# Mutations in an antibody Fv directed at an N-acetyltransferase

A lysine on one helix of the target, an N-acetyltransferase, stood out in the site covered by this antibody Fv: in the starting model it formed salt bridges with both an aspartate and a glutamate of the light chain. All structures and binding outcomes described here were computed, not measured.

The target sequence, which may represent one domain of the protein, was: MTIQYLEGKHRFYVPGLAGEPDVAEVTFQREGDNIGIIDHIYVNPNYRGQGIAEHLFELAVEKLKQEGRKIIPVCSYAKVQFERKTHLQHLLVKE

The starting Fv was: VH: QVQLQQSGPRLVRPSQTLSLTCAISGDSSTSKIILWSWIRQSPSRGLEWLGRTFYIELWINKYAVSVESRITVNPDTSRNQFTLQLNSVTPEDTALYYCARGLFGILFPNYFEYWGQGTLVTVSS VL: QSALTQPASVSGSPGQSITISCTGTSSILGGSNDVHWYQQHPDKAPKVLLYEVSKRPSGVSSRFSGSKSGNTASLTISGLQAEDQADYHCQSYEGGLVTVFGGGTKLTVL

This is the structural model for those sequences.
């Protein structure tokens, strides 16, 4: 079974089977021209341990970076990822 | 120590504009993002967030959908203040109004750490 | 009705433990979303009690603990004391730093 990552306007997600909820998502919002806010990451518990949350996080960060945006992590997962991945910290809005 | 002091009228007539001021003292940090918010409280609605602003190269505002057509939050950096203006008020806008402050970033938990003393505003004819 | 649902009231006797729930949608409380809890005594502004689900600010008693499972966050108060009689509010965020509060819970201590 291949995990498929899809792009929406304000998210990346892994769809569920037809008629079922999405398996996972990362959501973000754009503020003005220069800011992105990563505010929610969810992975269905039955799918945990496969690197899905980390991949979704990376997709969101890369998208916001490509748009020239600095990032505000709001949810605890995103905060922890930026703490651990020091090579991404230059993308943070300055504290 | 950060302190938020509120001022403004306690009685406003329907259809008029409610204006409240929040004066800030005690904070001089230049390396943090500060979230300035207005929150109100009533028996029927509990705590209700109205809007917030923060500064990153410019002021960036967001308002609750329920009031976004009537609300403005204005910073006044020269007086170290920010104001709430709520247009076209009705008796349902009667509430205890708070200004509140939080911080952003990976080091800051994004809760409202400092609150003003509250201003009870009655809207009646 | 609030987007975060709390019981309107709970009660307990001194020394007992009580739990206050806060339930929302997966977009508000699911996944990695944070929840904060505030205590509010009569005629006072709310004061943060717990943040990021379970963390206590300096000066908050370890009698206060928090957890989250699925779309429900819980505040537990052990060893209930008379001064714990207050209103308790949960808070989270919708997208874009839009704040959402629960409807509040009035705790009565015998």
């Amino acid at each position: 079974m291949t995990i498929q990552y899809l792009e929406g306007k304000h998210r990346f997600y892994v769809p569920g089977l037809a008629g079922e909820p999405d398996v996972a998502e990362v959501t973000f919002q754009r503020e003005g021209d220069n800011i992105g806010i990563i505010d929610h990451i969810y992975v269905n518990p039955n799918y945990r341990g496969q690197g899905i949350a980390e991949h979704l996080f990376e997709l969101a960060v890369e998208k916001l970076k490509q748009e020239g945006r600095k990032i505000i992590p709001v949810c605890s997962y995103a905060k922890v990822q930026f703490e651990r991945k020091t090579h991404l910290q230059h993308l943070l809005v300055k504290e | 120590q950060v302190q938020l002091q509120q001022s403004g009228p306690r009685l406003v007539r329907p259809s008029q504009t409610l204006s409240l001021t929040c004066a800030i003292s005690g904070d001089s940090s230049t390396s943090k993002i500060i979230l300035w918010s207005w929150i109100r409280q009533s028996p029927s609605r509990g705590l209700e967030w109205l809007g917030r602003t923060f500064y990153i190269e410019l002021w960036i505002n967001k308002y609750a959908v329920s009031v976004e057509s009537r609300i403005t939050v204005n910073p006044d950096t020269s007086r170290n203040q920010f104001t709430l203006q709520l247009n076209s008020v009705t008796p349902e806008d009667t509430a205890l109004y708070y200004c509140a402050r939080g911080l952003f970033g990976i080091l800051f938990p994004n809760y409202f750490e400092y609150w003003g003393q509250g201003t009870l505003v009655t809207v009646s004819s | 009705q609030s987007a975060l649902t709390q019981p309107a009231s709970v009660s307990g006797s001194p020394g007992q433990s009580i739990t206050i729930s806060c339930t929302g949608t997966s977009s508000i409380l699911g996944g990695s979303n944070d929840v904060h809890w505030y205590q509010q005594h009569p005629d006072k502004a709310p004061k943060v009690l717990l943040y990021e689900v379970s963390k206590r600010p300096s000066g908050v008693s370890s009698r206060f603990s928090g957890s989250k499972s699925g779309n429900t966050a819980s505040l537990t108060i052990s060893g209930l004391q008379a001064e714990d009689q207050a209103d308790y509010h949960c808070q989270s965020y919708e997208g874009g730093l839009v704040t959402v509060f629960g409807g509040g819970t009035k705790l009565t201590v015998l």

Antibody residues carry the prefix HC (heavy chain) or LC (light chain), and residues without a prefix belong to the target. Numbering runs sequentially along each chain and follows no antibody convention.

The lysine was K79, and its partners were LC D34 and LC E52. Elsewhere the charges were reversed, with target E31 paired with HC R52 and HC K62. In CDR-L1, LC S32 hydrogen-bonded to the backbone of target I41, and LC N33 to H40. Nonpolar contacts filled out the site: HC I33, HC I56 and HC I60 lay around I35 and V93, HC I106 reached F82 and L92, and LC Y93 and LC L97 covered V74. Each candidate was made from, and compared with, the best design up to that point, called the template.

1. The mutation LC G31A, in CDR-L1, gave a candidate that was predicted to bind more weakly than the starting Fv. The glycine had only grazed target H40, I41 and Y42, yet with alanine the complex could no longer be modelled with confidence. Glycine takes up little room and permits backbone angles that other residues disfavor, and either property may have mattered next to the hydrogen bonds of LC S32. The template was unchanged.

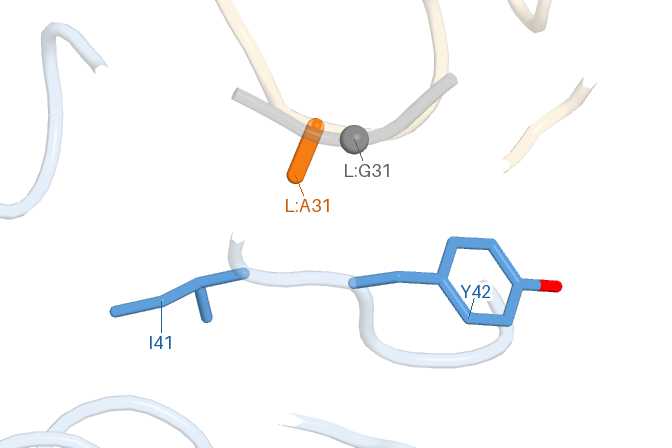
LC G31A is shown near target I41 and Y42, with the old side chain in gray, the new one in orange and the target's residues in blue. In every panel, a dashed line is a polar contact in that particular model; the text goes by what most predictions agree on, which may be fewer bonds.

2. Tryptophan at the same position, LC G31W, was also predicted to bind more weakly and was set aside. An indole ring can bury a large surface, but here the glycine's light contact gave way to a complex with no reliable arrangement. Since a small and a large side chain both fared worse, the loop probably depended on glycine's flexibility or its close approach to the target strand.

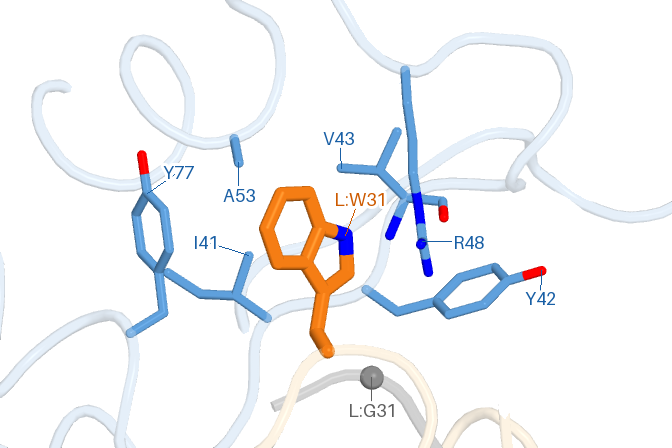
LC G31W is shown with target I41, Y42, V43, R48, A53 and Y77.

3. With HC R52Y, in CDR-H2, the Fv was predicted to bind more weakly than the template. The arginine had formed a salt bridge with target E31, whereas the tyrosine variant could not be placed securely on the target. Tyrosine can donate a hydrogen bond but has no positive charge to offer a carboxylate, so loss of the ion pair was the likely cause. Arginine was retained.

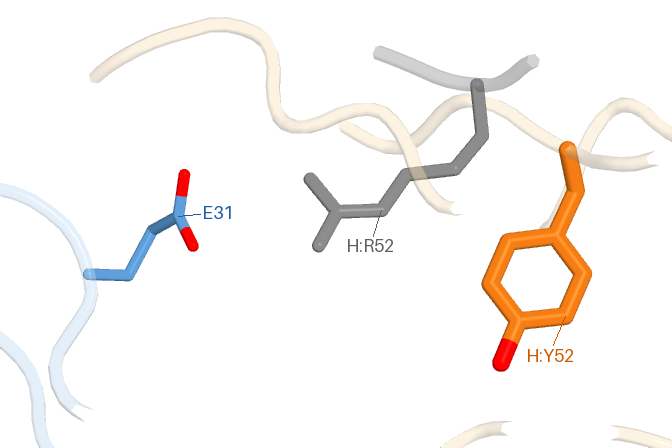
HC R52Y is shown beside target E31.

4. The candidate carrying LC L97F, in CDR-L3, was predicted to bind more weakly. Leucine had rested against target I37 and V74, and its replacement left the binding geometry uncertain. Both side chains are hydrophobic, which suggested a problem of shape: a broad, rigid ring may not have fitted where the branched leucine did. The mutation was dropped.

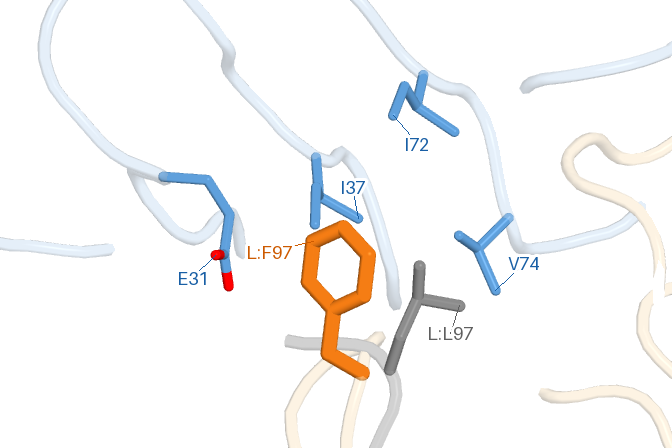
LC L97F is overlaid on the template's pose, with target E31, I37, I72 and V74.

5. In CDR-H3, HC P109K was predicted to make the Fv bind more weakly. The proline had made only marginal contact with target K79, and the lysine variant yielded no dependable model of the complex. The mutation removed a ring that restrains the backbone and also put a positive charge near the target's lysine. Either could have contributed, and the starting Fv remained the template.

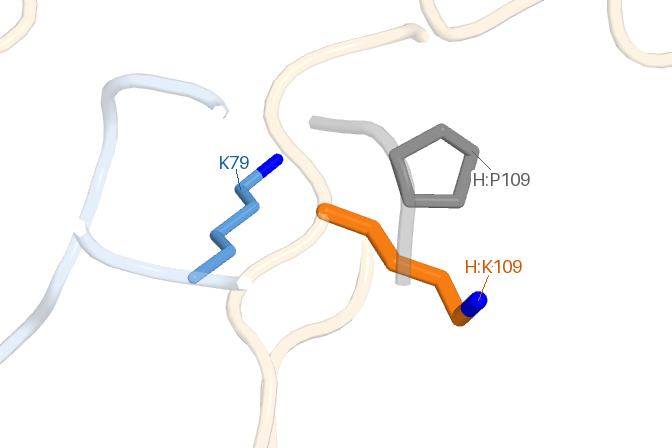
HC P109K is shown beside target K79.

6. The mutation LC G30E, in CDR-L1, gave a candidate that was predicted to bind more tightly. Where glycine had merely brushed target H40, glutamate lay against Y42. The methylene groups of a glutamate can pack on an aromatic ring while the carboxylate stays in water. This new contact may have outweighed the packing lost elsewhere, between HC I106 and E83 and between LC S32 and Y77. The candidate became the template.

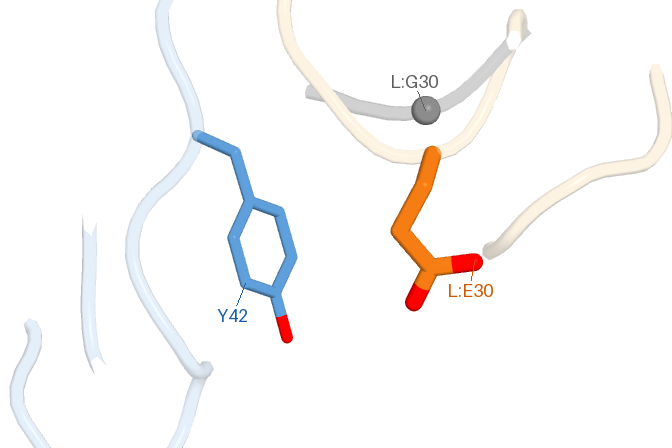
LC G30E is shown beside target Y42.

7. Against this new template, HC P109L was predicted to bind more weakly. Leucine, like proline, scarcely reached target K79. Elsewhere HC F108 gained packing on I72, LC S32 regained Y77, and LC Y93 formed a hydrogen bond to the backbone of V74, so the contacts did not explain the result. Because a neutral replacement had now lost ground as well as a charged one, proline's restraint of the loop was a more plausible common factor than charge repulsion. Proline stayed.

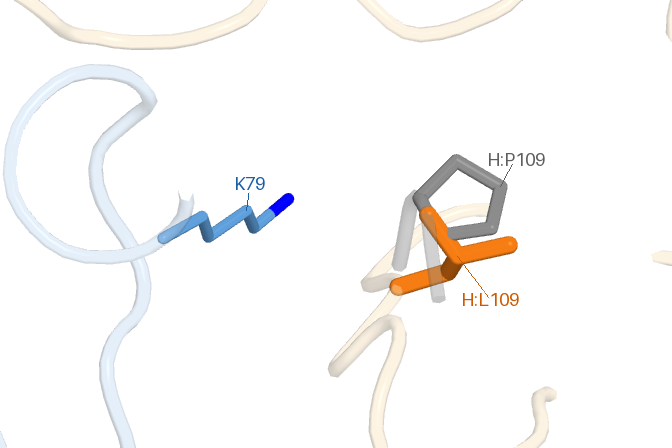
HC P109L is shown with target K79.

8. Lengthening an amide side chain in CDR-H3 by HC N110Q produced an Fv predicted to bind more weakly. Asparagine had hydrogen-bonded to the backbone of target V74. Glutamine bonded instead to the backbone of P73 and packed against K79. HC I106 also gained contact with K79, but the hydrogen bond from the HC F108 backbone to that lysine disappeared. The extra methylene seemed to have disturbed a polar network suited to the shorter residue, and asparagine was kept.

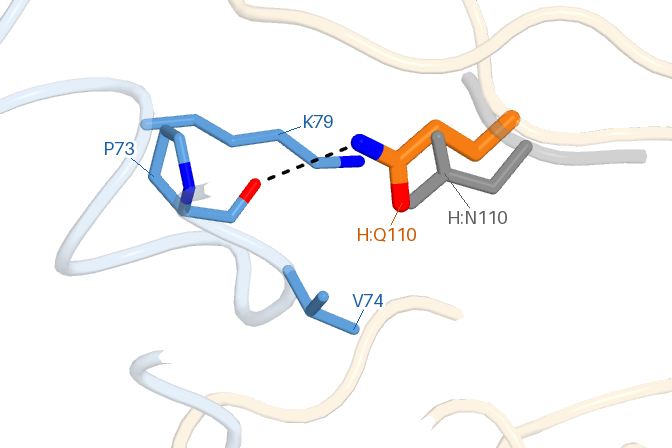
HC N110Q is shown with target P73, V74 and K79.

9. The LC L97V candidate was predicted to bind much more weakly than the template and was discarded. Leucine had spanned target I37 and V74, but with valine no trustworthy placement of the Fv emerged. Valine is shorter and branches closer to the backbone, so it may have fallen short of this patch or altered the loop. Together with the phenylalanine result, this implied that hydrophobicity alone was not enough.

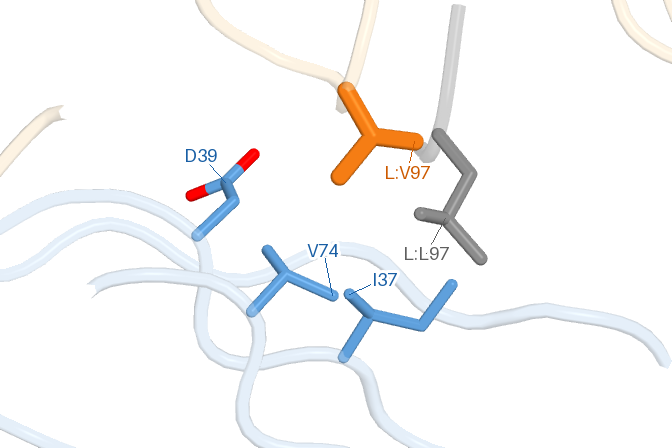
LC L97V is shown with target I37, D39 and V74.

10. With HC L58Q, in CDR-H2, the Fv was predicted to bind more tightly. Leucine had made no consistent contact with the target, and glutamine only skimmed G32, so direct contacts offered little explanation. A polar amide may simply have suited the rim of the interface better than a hydrophobic group with no target partner. The mutation joined LC G30E in the template.

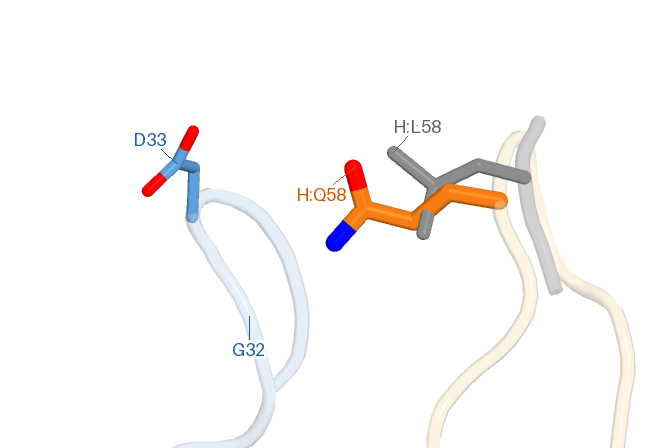
HC L58Q is shown near target G32 and D33.

11. Exchanging an amide for a carboxylate, LC N33D in CDR-L1, gave a candidate predicted to bind far more weakly. Asparagine had both packed against target H40 and hydrogen-bonded to it, while the aspartate variant had no well-defined binding mode. The two residues are nearly the same size, but the aspartate side chain cannot normally donate a hydrogen bond, and its charge may have been repelled by nearby target D39. The template kept its asparagine.

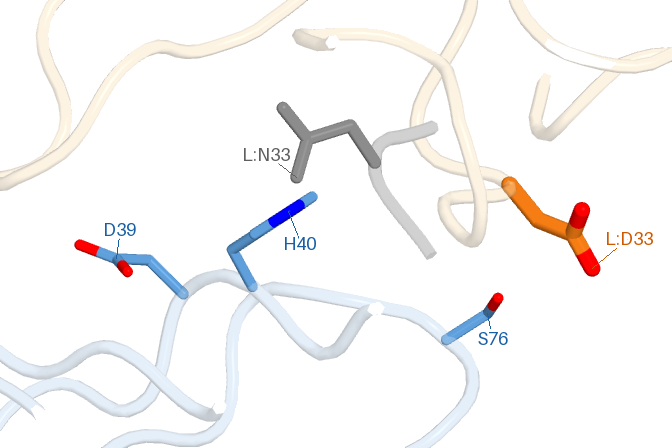
LC N33D is overlaid on the template's pose, with target D39, H40 and S76.

12. When LC L97G removed the CDR-L3 side chain altogether, the Fv was predicted to bind much more weakly. Glycine had nothing with which to replace leucine's packing on target I37 and V74, and the modelled complex was unreliable. Leucine had now outperformed a larger side chain, a smaller one and none at all, which pointed to a close match of length and shape. It remained in place.

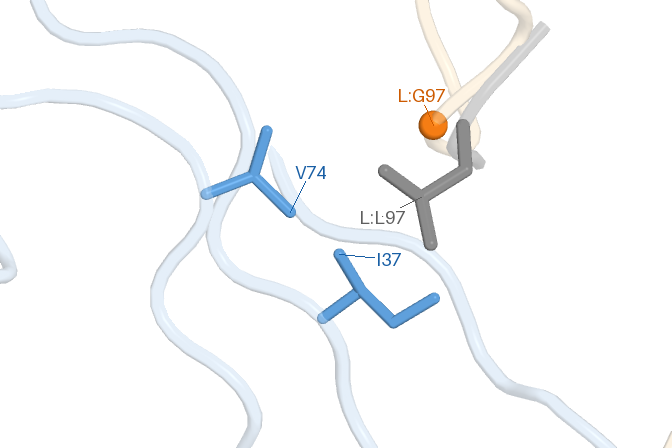
LC L97G is shown with target I37 and V74.

13. The candidate with HC F104L, in CDR-H3, was predicted to bind more tightly. Phenylalanine had packed against target I72, which leucine hardly touched. Across the interface, HC I33 gained packing on E95 and LC D34 gained a hydrogen bond to the backbone of S76. The hydrogen bonds from HC E57 to target N34 and from LC N33 to H40 were lost, as was the salt bridge from LC E52 to K79. These exchanges did not clearly account for the gain, although a smaller residue may have let the Fv settle differently. The mutation was carried forward.

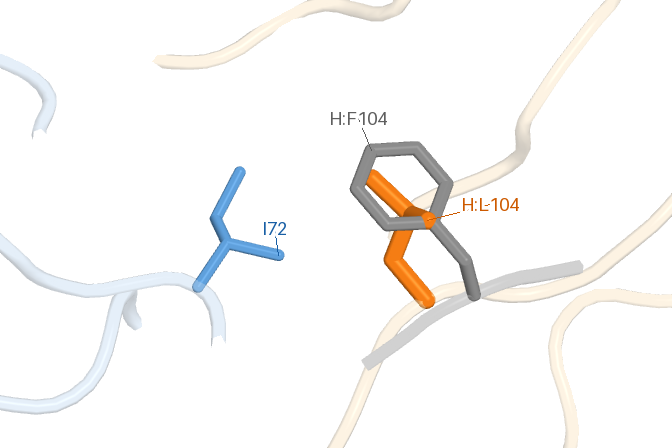
HC F104L is shown beside target I72.

14. In CDR-L1, LC S32M produced an Fv predicted to bind far more weakly. Serine had bonded to the backbone of target I41 through both its main chain and its hydroxyl, while packing against C75. Methionine kept the main-chain bond but lost the other two interactions, lying against I41 and Y77 instead. HC E57 regained its bond to target N34. The added bulk apparently could not substitute for a small, well-placed hydroxyl, and serine was retained.

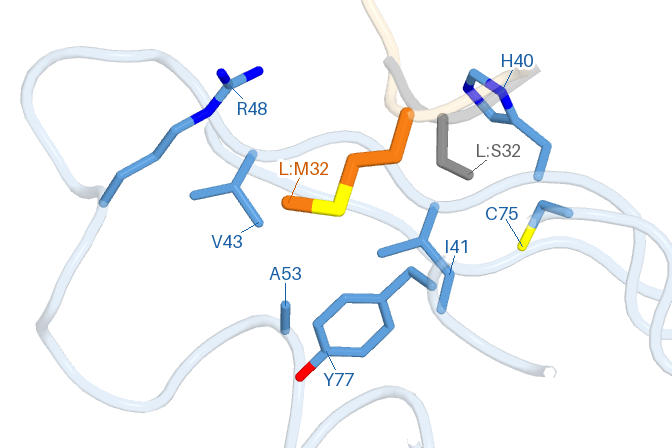
LC S32M is shown among target residues including H40, I41, C75 and Y77.

15. The mutation HC I106S, in CDR-H3, gave a candidate predicted to bind more weakly. Isoleucine had packed against target P73, K79, E83 and L92, whereas serine reached only P73 and L92. LC S32 gained hydrogen bonds with S76 and LC N33 regained its bond to H40, while LC D34 lost one to S76. Even charged residues such as K79 and E83 offer nonpolar stems for packing, and leaving these uncovered probably contributed to the loss. The template was unchanged.

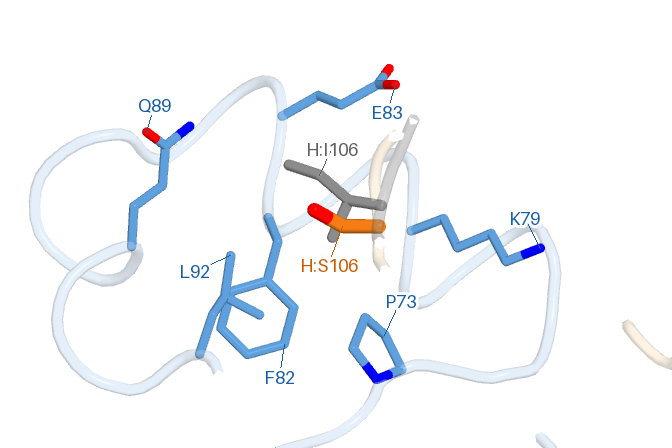
HC I106S is shown with target P73, K79, F82, E83, Q89 and L92.

The best design overall combined LC G30E with HC L58Q/F104L. It was predicted to bind much more tightly than the starting Fv, and its interface was modelled with confidence.

Its sequence was: VH: QVQLQQSGPRLVRPSQTLSLTCAISGDSSTSKIILWSWIRQSPSRGLEWLGRTFYIEQWINKYAVSVESRITVNPDTSRNQFTLQLNSVTPEDTALYYCARGLLGILFPNYFEYWGQGTLVTVSS VL: QSALTQPASVSGSPGQSITISCTGTSSILEGSNDVHWYQQHPDKAPKVLLYEVSKRPSGVSSRFSGSKSGNTASLTISGLQAEDQADYHCQSYEGGLVTVFGGGTKLTVL

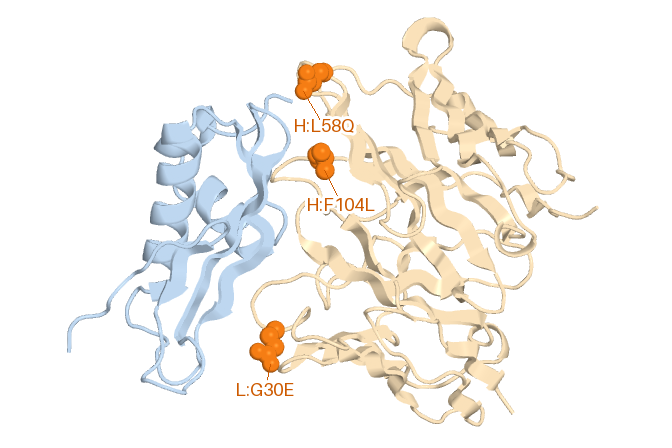
The whole final complex is shown with the target in pale blue, the Fv in pale orange and the side chains of LC G30E and HC L58Q/F104L as orange spheres.

For this target, the predictions favored a binder that met the strand from D39 to Y42 with compact, precisely placed groups. These were glycine at LC 31, a serine hydroxyl at LC 32 for the I41 backbone, and a neutral amide at LC 33 beside H40, with room at LC 30 for a longer glutamate. In the final model, LC D34 also bonded to S76 and the LC G96 backbone to D39. Target E31 was paired with positive charges from HC R52 and HC K62.

The nonpolar surfaces were best served by aliphatic side chains of sufficient reach: leucine at LC 97 against V74, and isoleucine at HC 106 across P73, K79, E83 and L92. HC I33, HC F54, HC I56, HC I60 and LC Y93 supplied further packing, although they were never varied. In CDR-H3 the predictions preferred leucine to phenylalanine at HC 104, along with proline at HC 109 and the shorter amide at HC 110. At the rim they preferred glutamine to leucine at HC 58. The changes to avoid most, by predicted binding, were shortening LC L97, placing a negative charge at LC 33, and trading the hydroxyl of LC S32 for hydrophobic bulk.